# Fitting an antibody to the helices of a DUF465 protein

A helical surface that mixes charged and hydrophobic side chains poses a chemical problem: a binder must cover the nonpolar patches without burying nearby charges unpaired. Here that surface belongs to a DUF465 domain-containing protein from the Terrabacteria group, and the binder is an antibody Fv. All structures and outcomes below are computed predictions, untested by experiment.

Target sequence: MDDSERLARFEAVLAALLAEQESVCATLEGLRAQGKTRTATYQQLTARKLALKSMLGAFEEQGLL

Starting binder: VH: EVQLVESGGGLVQPGGSLRLSCAASGFYFRNYWMNWVRQAPGKGLEWVGQIKSKTAGGTTHYAESVKGRFTISRDDSKNSLYLQMNSLKTEDTAVYYCARDSSVHSASDYWGQGTTVTVSS VL: DIVMTQTPLSLSVTPGQPASISCKSSQSLQEFGYPLYLNWVLQKPGQSPQRLIYETSKRFSGVPDRFSGSGSGTDFTLKISRVEAEDVGVYYCMQGLGLPTFGQGTKLEIK

Folding the sequences together gives this model.
Amino acid sequence: MDDSERLARFEAVLAALLAEQESVCATLEGLRAQGKTRTATYQQLTARKLALKSMLGAFEEQGLL
Amino acid sequence: EVQLVESGGGLVQPGGSLRLSCAASGFYFRNYWMNWVRQAPGKGLEWVGQIKSKTAGGTTHYAESVKGRFTISRDDSKNSLYLQMNSLKTEDTAVYYCARDSSVHSASDYWGQGTTVTVSS
Amino acid sequence: DIVMTQTPLSLSVTPGQPASISCKSSQSLQEFGYPLYLNWVLQKPGQSPQRLIYETSKRFSGVPDRFSGSGSGTDFTLKISRVEAEDVGVYYCMQGLGLPTFGQGTKLEIK
Repeated sequence: MDDSERLARFEAVLAALLAEQESVCATLEGLRAQGKTRTATYQQLTARKLALKSMLGAFEEQGLL
Repeated sequence: EVQLVESGGGLVQPGGSLRLSCAASGFYFRNYWMNWVRQAPGKGLEWVGQIKSKTAGGTTHYAESVKGRFTISRDDSKNSLYLQMNSLKTEDTAVYYCARDSSVHSASDYWGQGTTVTVSS
Repeated sequence: DIVMTQTPLSLSVTPGQPASISCKSSQSLQEFGYPLYLNWVLQKPGQSPQRLIYETSKRFSGVPDRFSGSGSGTDFTLKISRVEAEDVGVYYCMQGLGLPTFGQGTKLEIK
């Protein structure tokens, strides 16, 4: 795997994390608007949101965001 | 280092139009949501609008006070954010700031120096 | 919209004395027990806003440790343990849960 292909794979992972963050945030906003903040789904997505914050924070600390 | 630089402010008559720009550097602009925030003379901060990253759909949202008159756009190839202001009113007189939205901090973490818009007859 | 209400709106403090600023939100800023969305910014005279506190109590890099934040739910506080001349300016709370909104600001002055 050459450097260009390796970089493209890193960019794809970052893009996927950003897209998932948006999807999770949008779903949480919808559930919050419906008052469904005590459901298992809401709790699972909040935990995922926190994990995504941590992963994206690592990219930001390295100047990759 | 992260920098945001606004430009395009000036004096304009009521009913006029003006286009503000915000030049970004020191980060990958395409990955960030961006906000416009304004401050009328002697007043506090008022959120004007937001544009999401392309990955998040590129959608815009506006404060009710500017909806239908202001349009936010971005050009990721130029690392630039824009605010098109139409049908300007005297109450739009303010310093306009661009601010980067950080999902990591759930906050606006960097702000430009601001550009002044004066709407007066 | 989430309404942010600050008290007091103006504060005069003798140098070296503590200061405390309250912020209330119209909706909870916690998500699953984590106060993720309350921020504080400072606007020094003649300057643009600058970041201070995120996630209620966490200082941005370079912010002196005399600044501390606390709170949960809808009630939040910024404290300055010993006010210095460089701390003068207007302090805003803001929320990052929804579309951003700001408190009215608290002007801190040295007397």

Binder residues carry H: or L: for the heavy or light chain, and target residues have no prefix. Numbering runs sequentially along each chain, not by an antibody scheme. Each variant is built on, and compared with, the best design so far, called the template.

## The heavy-chain loops and CDR-L1

The first variant combines H:S103G with L:Y34N. The original serine hydrogen-bonds to Q21, and the tyrosine rests against L50. Carrying both substitutions, the binder is predicted to interact more weakly than the template, which stays. The complex cannot be placed reliably, so neither the new contacts nor each substitution's share can be read.

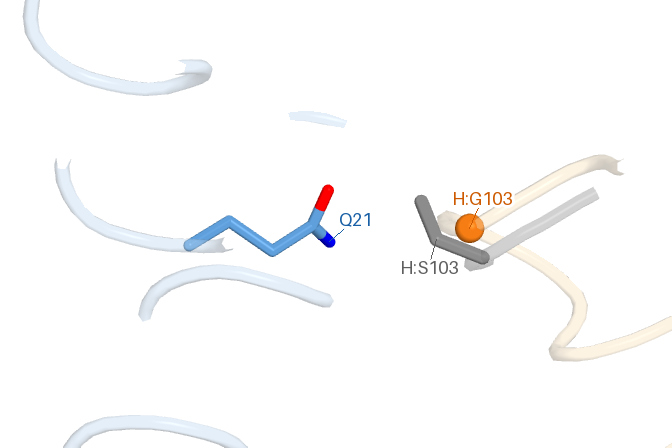
H:S103G is shown near Q21, with the old side chain gray, the new residue orange and the target blue. The close-ups each come from a single predicted structure, whose polar contacts are dashed; the text goes by what most predictions agree on, which may be fewer bonds.

H:Y32W enlarges a CDR-H1 ring that hydrogen-bonds to E60 and lies against L65. Should it be adopted, the target is expected to be held about equally tightly, so the tyrosine stays. Tryptophan contacts both residues and hydrogen-bonds to the L65 backbone instead, apparently an even trade.

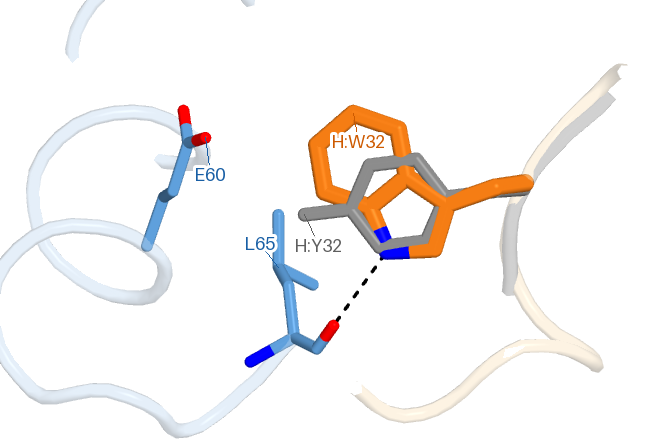
H:Y32W is shown with target residues E60 and L65.

H:K52R replaces a CDR-H2 lysine that forms a salt bridge with E22. If you make this substitution, predicted binding goes up, and the variant becomes the template. Arginine pairs with E29, H:W33 gains a hydrogen bond to E22, and the backbones of H:S103 and H:V104 bond to K53. The longer cation probably reaches a different glutamate while leaving E22 available to the tryptophan.

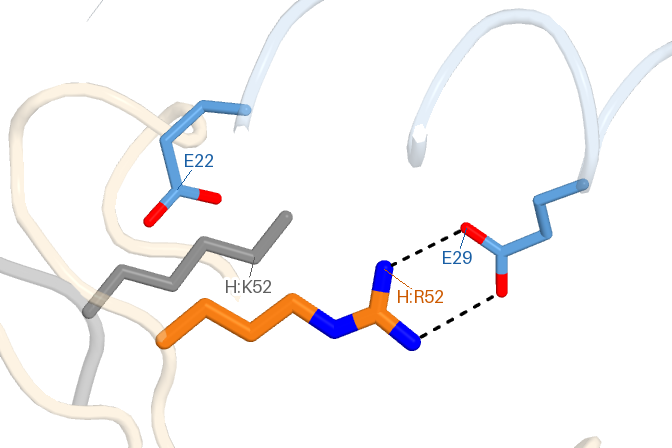
H:K52R is shown with target glutamates E22 and E29.

H:F27L changes a CDR-H1 phenylalanine that only grazes L65. With leucine, the modelled interaction is far weaker than the template's, and the substitution is dropped. No dependable binding geometry emerges. The ring may support the loop's shape, a role that target contacts would not reveal.

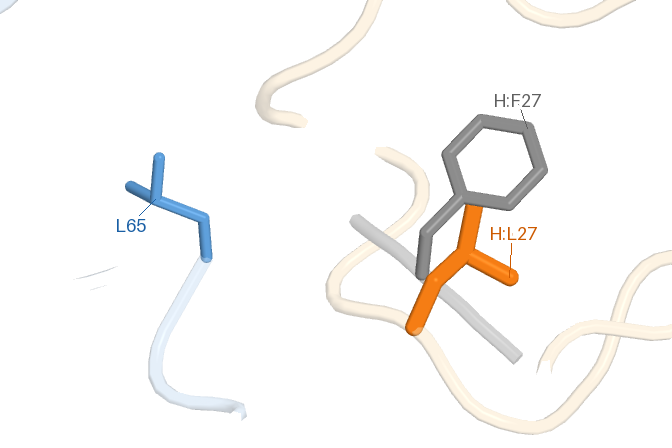
H:F27L is shown with target residue L65.

H:T55I alters a CDR-H2 threonine in marginal contact with E22. With isoleucine adopted, the target is predicted to be held more tightly, and the template is updated. The new side chain lies against L18, A19 and E22. It keeps threonine's branching but adds hydrocarbon, which likely suits this partly nonpolar stretch of helix.

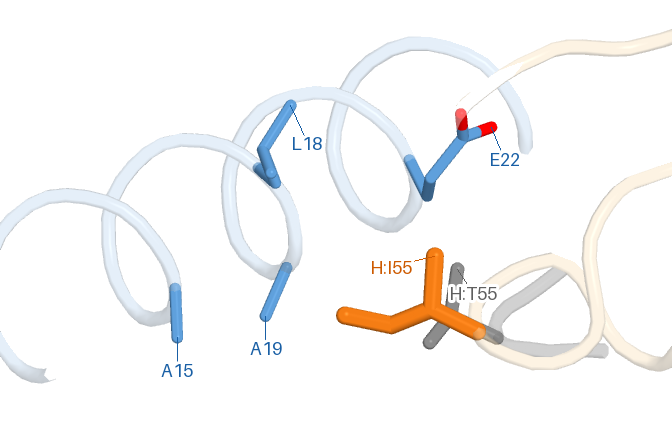
H:T55I is shown with target residues A15, L18, A19 and E22.

H:S102G removes a CDR-H3 side chain that just brushes E60. If you make it, computed binding falls steeply, so serine stays. Glycine has no lasting target contact, and neighboring H:S103 now bonds to Q21 through its backbone instead of its side chain. Added flexibility may unsettle the loop.

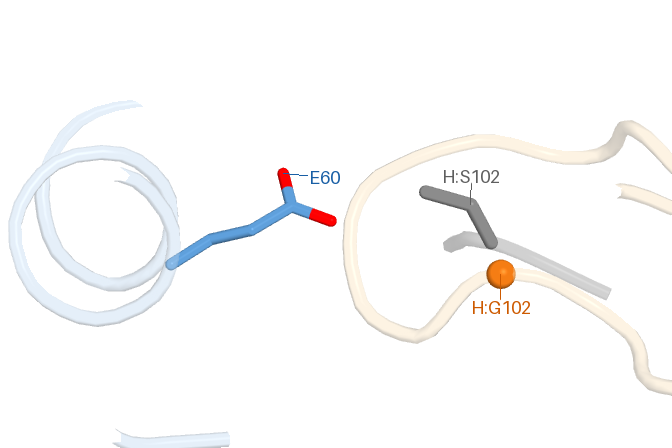
H:S102G is shown with target residue E60.

H:F27V revisits the phenylalanine at the edge of L65. Carrying valine, the binder forms a far weaker predicted interaction, and the template is unchanged. Valine finds no stable contact, while E60 loses its hydrogen bond with H:Y32 and its salt bridge with H:R100. Together with the leucine variant, this suggests that smaller aliphatic groups cannot replace the ring as a support.

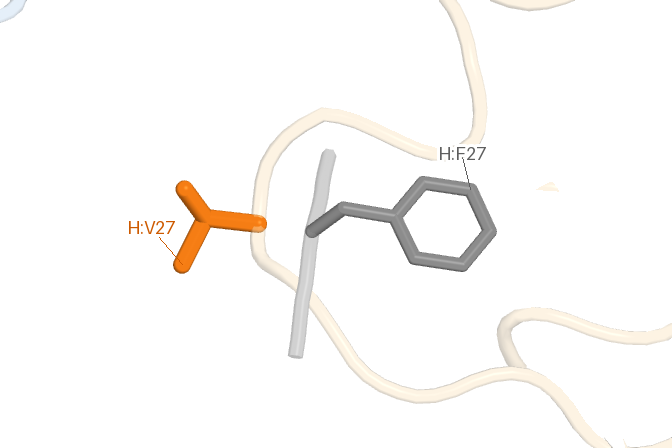
H:F27V is shown with the old binder laid onto the new pose and no target residue near enough to draw.

## Around K49, L50 and E22

L:Y37E puts an acid in place of a CDR-L1 tyrosine that hydrogen-bonds to K49. Should it be adopted, the modelled hold on the target is about the same, so it is not carried forward. Glutamate forms salt bridges with K49 and K53, but among other shifts H:R100 loses its bridge to E60 and H:V104 its backbone bond to K53. Gains and losses plausibly cancel.

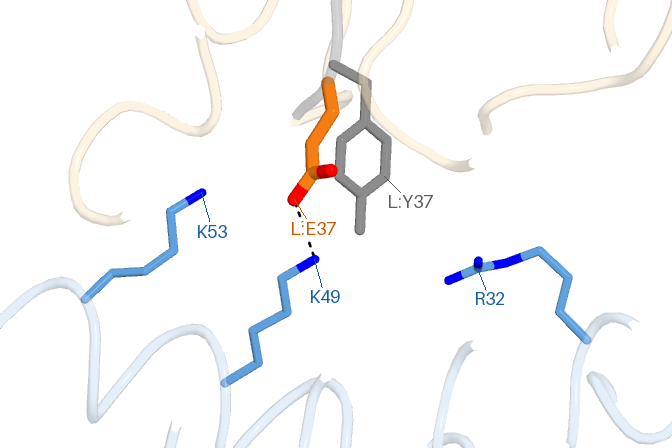
L:Y37E is shown with target residues R32, K49 and K53.

The next variant pairs H:A56G with L:F32L. The alanine sits against E22, and the phenylalanine against Y42, Q43 and T46. If you make both substitutions, predicted binding rises, and both enter the template. Leucine covers T46, A47 and L50, while L:Y34 leaves L50. Glycine scarcely reaches E22, but H:S53 gains a hydrogen bond to it and H:W33 meets C25. A better leucine fit or extra room in CDR-H2 could be responsible, as neither substitution is tested alone.

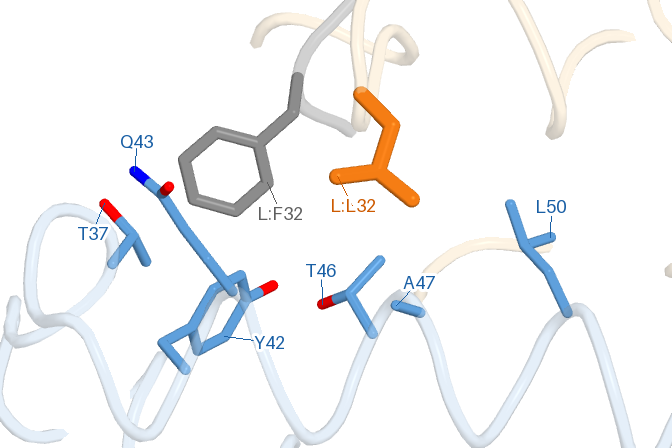
L:F32L is shown with target residues Y42, Q43, T46, A47 and L50.

H:G56N gives a side chain to the glycine that skims E22. Carrying asparagine, the binder interacts more weakly in the prediction, so glycine remains. Asparagine presses against E22, and L:E31 loses its packing against Y42. This position may prefer little bulk.

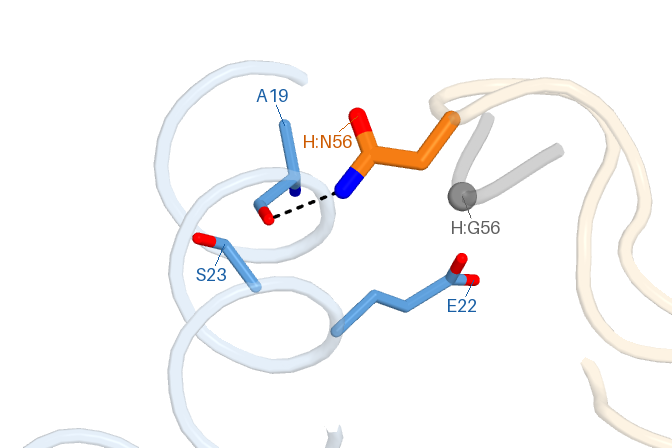
H:G56N is shown with target residues A19, E22 and S23.

L:Y37F removes the hydroxyl from a tyrosine that now only brushes K49. Should it be adopted, the target is expected to be held more weakly, and the template keeps tyrosine. Phenylalanine actually makes fuller contact with K49, so the contacts do not explain the decline.

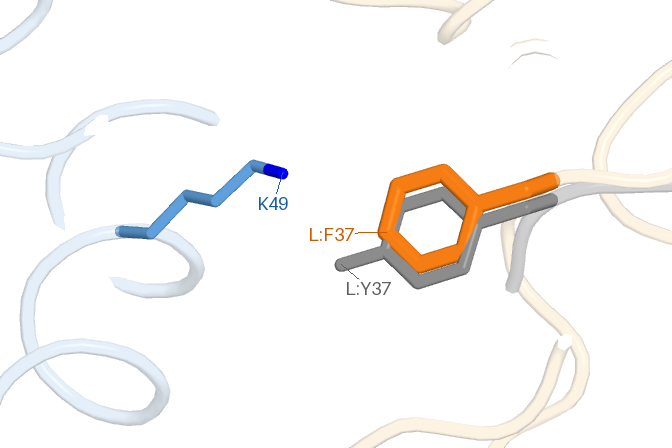
L:Y37F is shown with target residue K49.

## The leucines of the target surface

H:N31M and L:L36Q together replace an asparagine lying against L18 and a leucine lying against L50. If you make this pair, computed binding drops sharply, and neither is kept. Methionine reaches L14, L18 and L65, but glutamine has no steady partner. L:L32 also leaves T46 and A47, and L:E55 loses its salt bridge with K53. A polar group may disrupt the light chain's hydrophobic patch, though methionine could contribute to the loss.

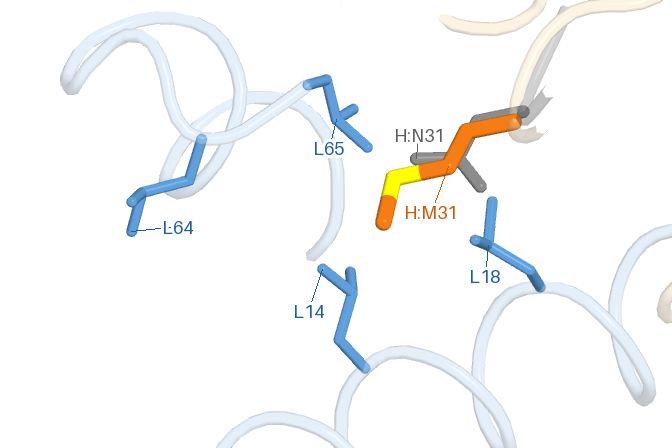
H:N31M is shown with target leucines L14, L18, L64 and L65.

H:Y28F comes with L:Y37G. The heavy-chain tyrosine covers L64 and L65, while the light-chain one hardly meets K49. Carrying both, the binder roughly matches the template in predicted strength, and the template stands. Phenylalanine keeps those leucine contacts, with a backbone-to-backbone hydrogen bond to L65. Glycine makes no persistent contact, and L:E31 turns from R32 and Y42 to K49. Unless opposing effects cancel, neither the H:Y28 hydroxyl nor the L:Y37 ring seems essential.

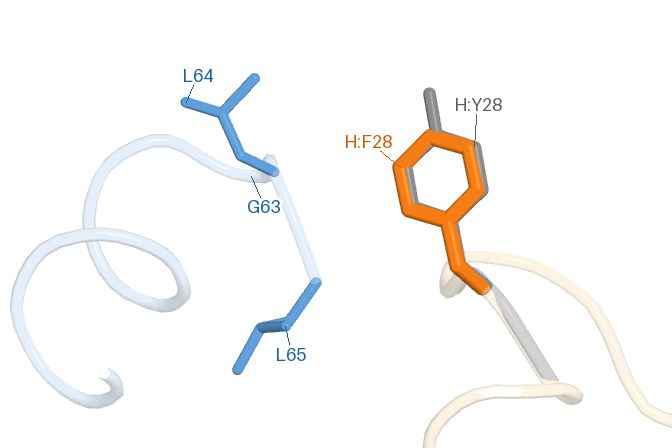
H:Y28F is shown with target residues G63, L64 and L65.

H:N31I places a branched hydrophobe where asparagine touches L18. Should it be adopted, the predicted hold on the target weakens, so asparagine stays. Isoleucine contacts L18 and L65, but H:Y28 loses L64. The new contact may come at its neighbor's expense.

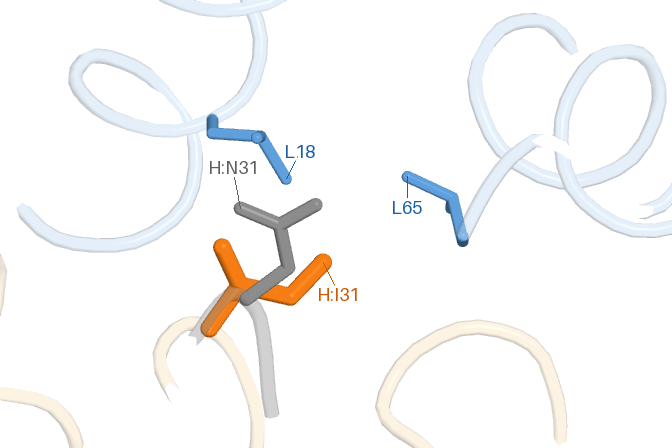
H:N31I is shown with target residues L18 and L65.

H:S53L replaces the CDR-H2 serine that hydrogen-bonds to E22. If you make this substitution, modelled binding goes up, and leucine joins the template. It nestles against L18 and E22 while a backbone hydrogen bond keeps E22 partnered. H:I55 gives up L18, and L:E31 its salt bridge with R32. Covering nonpolar surface without stranding the glutamate probably outweighs those losses.

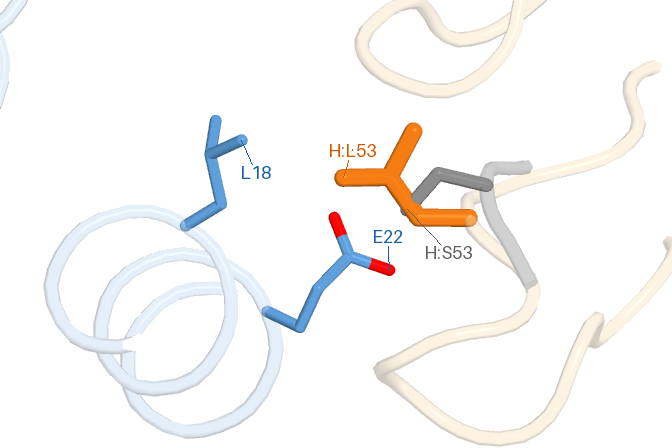
H:S53L is shown with target residues L18 and E22.

## The whole interface

The best design carries H:K52R, H:S53L, H:T55I, H:A56G and L:F32L. It is predicted to bind far better than the start, and its interface is modelled with confidence.

Final sequence: VH: EVQLVESGGGLVQPGGSLRLSCAASGFYFRNYWMNWVRQAPGKGLEWVGQIRLKIGGGTTHYAESVKGRFTISRDDSKNSLYLQMNSLKTEDTAVYYCARDSSVHSASDYWGQGTTVTVSS VL: DIVMTQTPLSLSVTPGQPASISCKSSQSLQELGYPLYLNWVLQKPGQSPQRLIYETSKRFSGVPDRFSGSGSGTDFTLKISRVEAEDVGVYYCMQGLGLPTFGQGTKLEIK

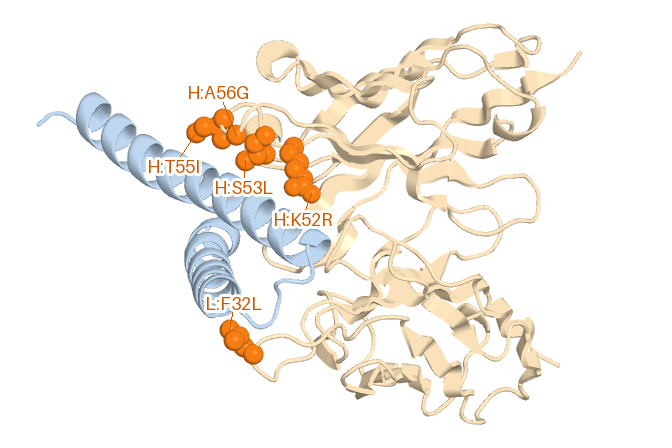
The final complex is shown with the target pale blue, the binder pale orange and the side chains that differ from the start as orange spheres.

Along the helix from A15 to E29, the predictions favor aliphatic side chains at H:53 and H:55 over A15, L18 and A19, with arginine at H:52 reaching E29. H:W33 hydrogen-bonds to E22, and glycine is preferred to asparagine at H:56.

Around T46, A47 and L50, the favored design places leucines at L:32 and L:36. Polar partners flank them, with L:E31 at Y42 and L:E55 at K53. Aromatic rings at H:28 and H:32 cover the target's terminal leucines, while in CDR-H3, H:S103 bonds to Q21 and H:V104 lies over L56, G57 and E60.

The predictions argue against smaller aliphatic residues at H:27 and glycine at H:102, although both positions make little target contact. They also disfavor isoleucine at H:31 and phenylalanine at L:37, despite the added contact. Caution about H:S103G, L:Y34N, H:N31M and L:L36Q rests only on paired substitutions. Overall, they favor well-fitted hydrophobic cover that leaves nearby charges partnered and the loops' likely supports intact.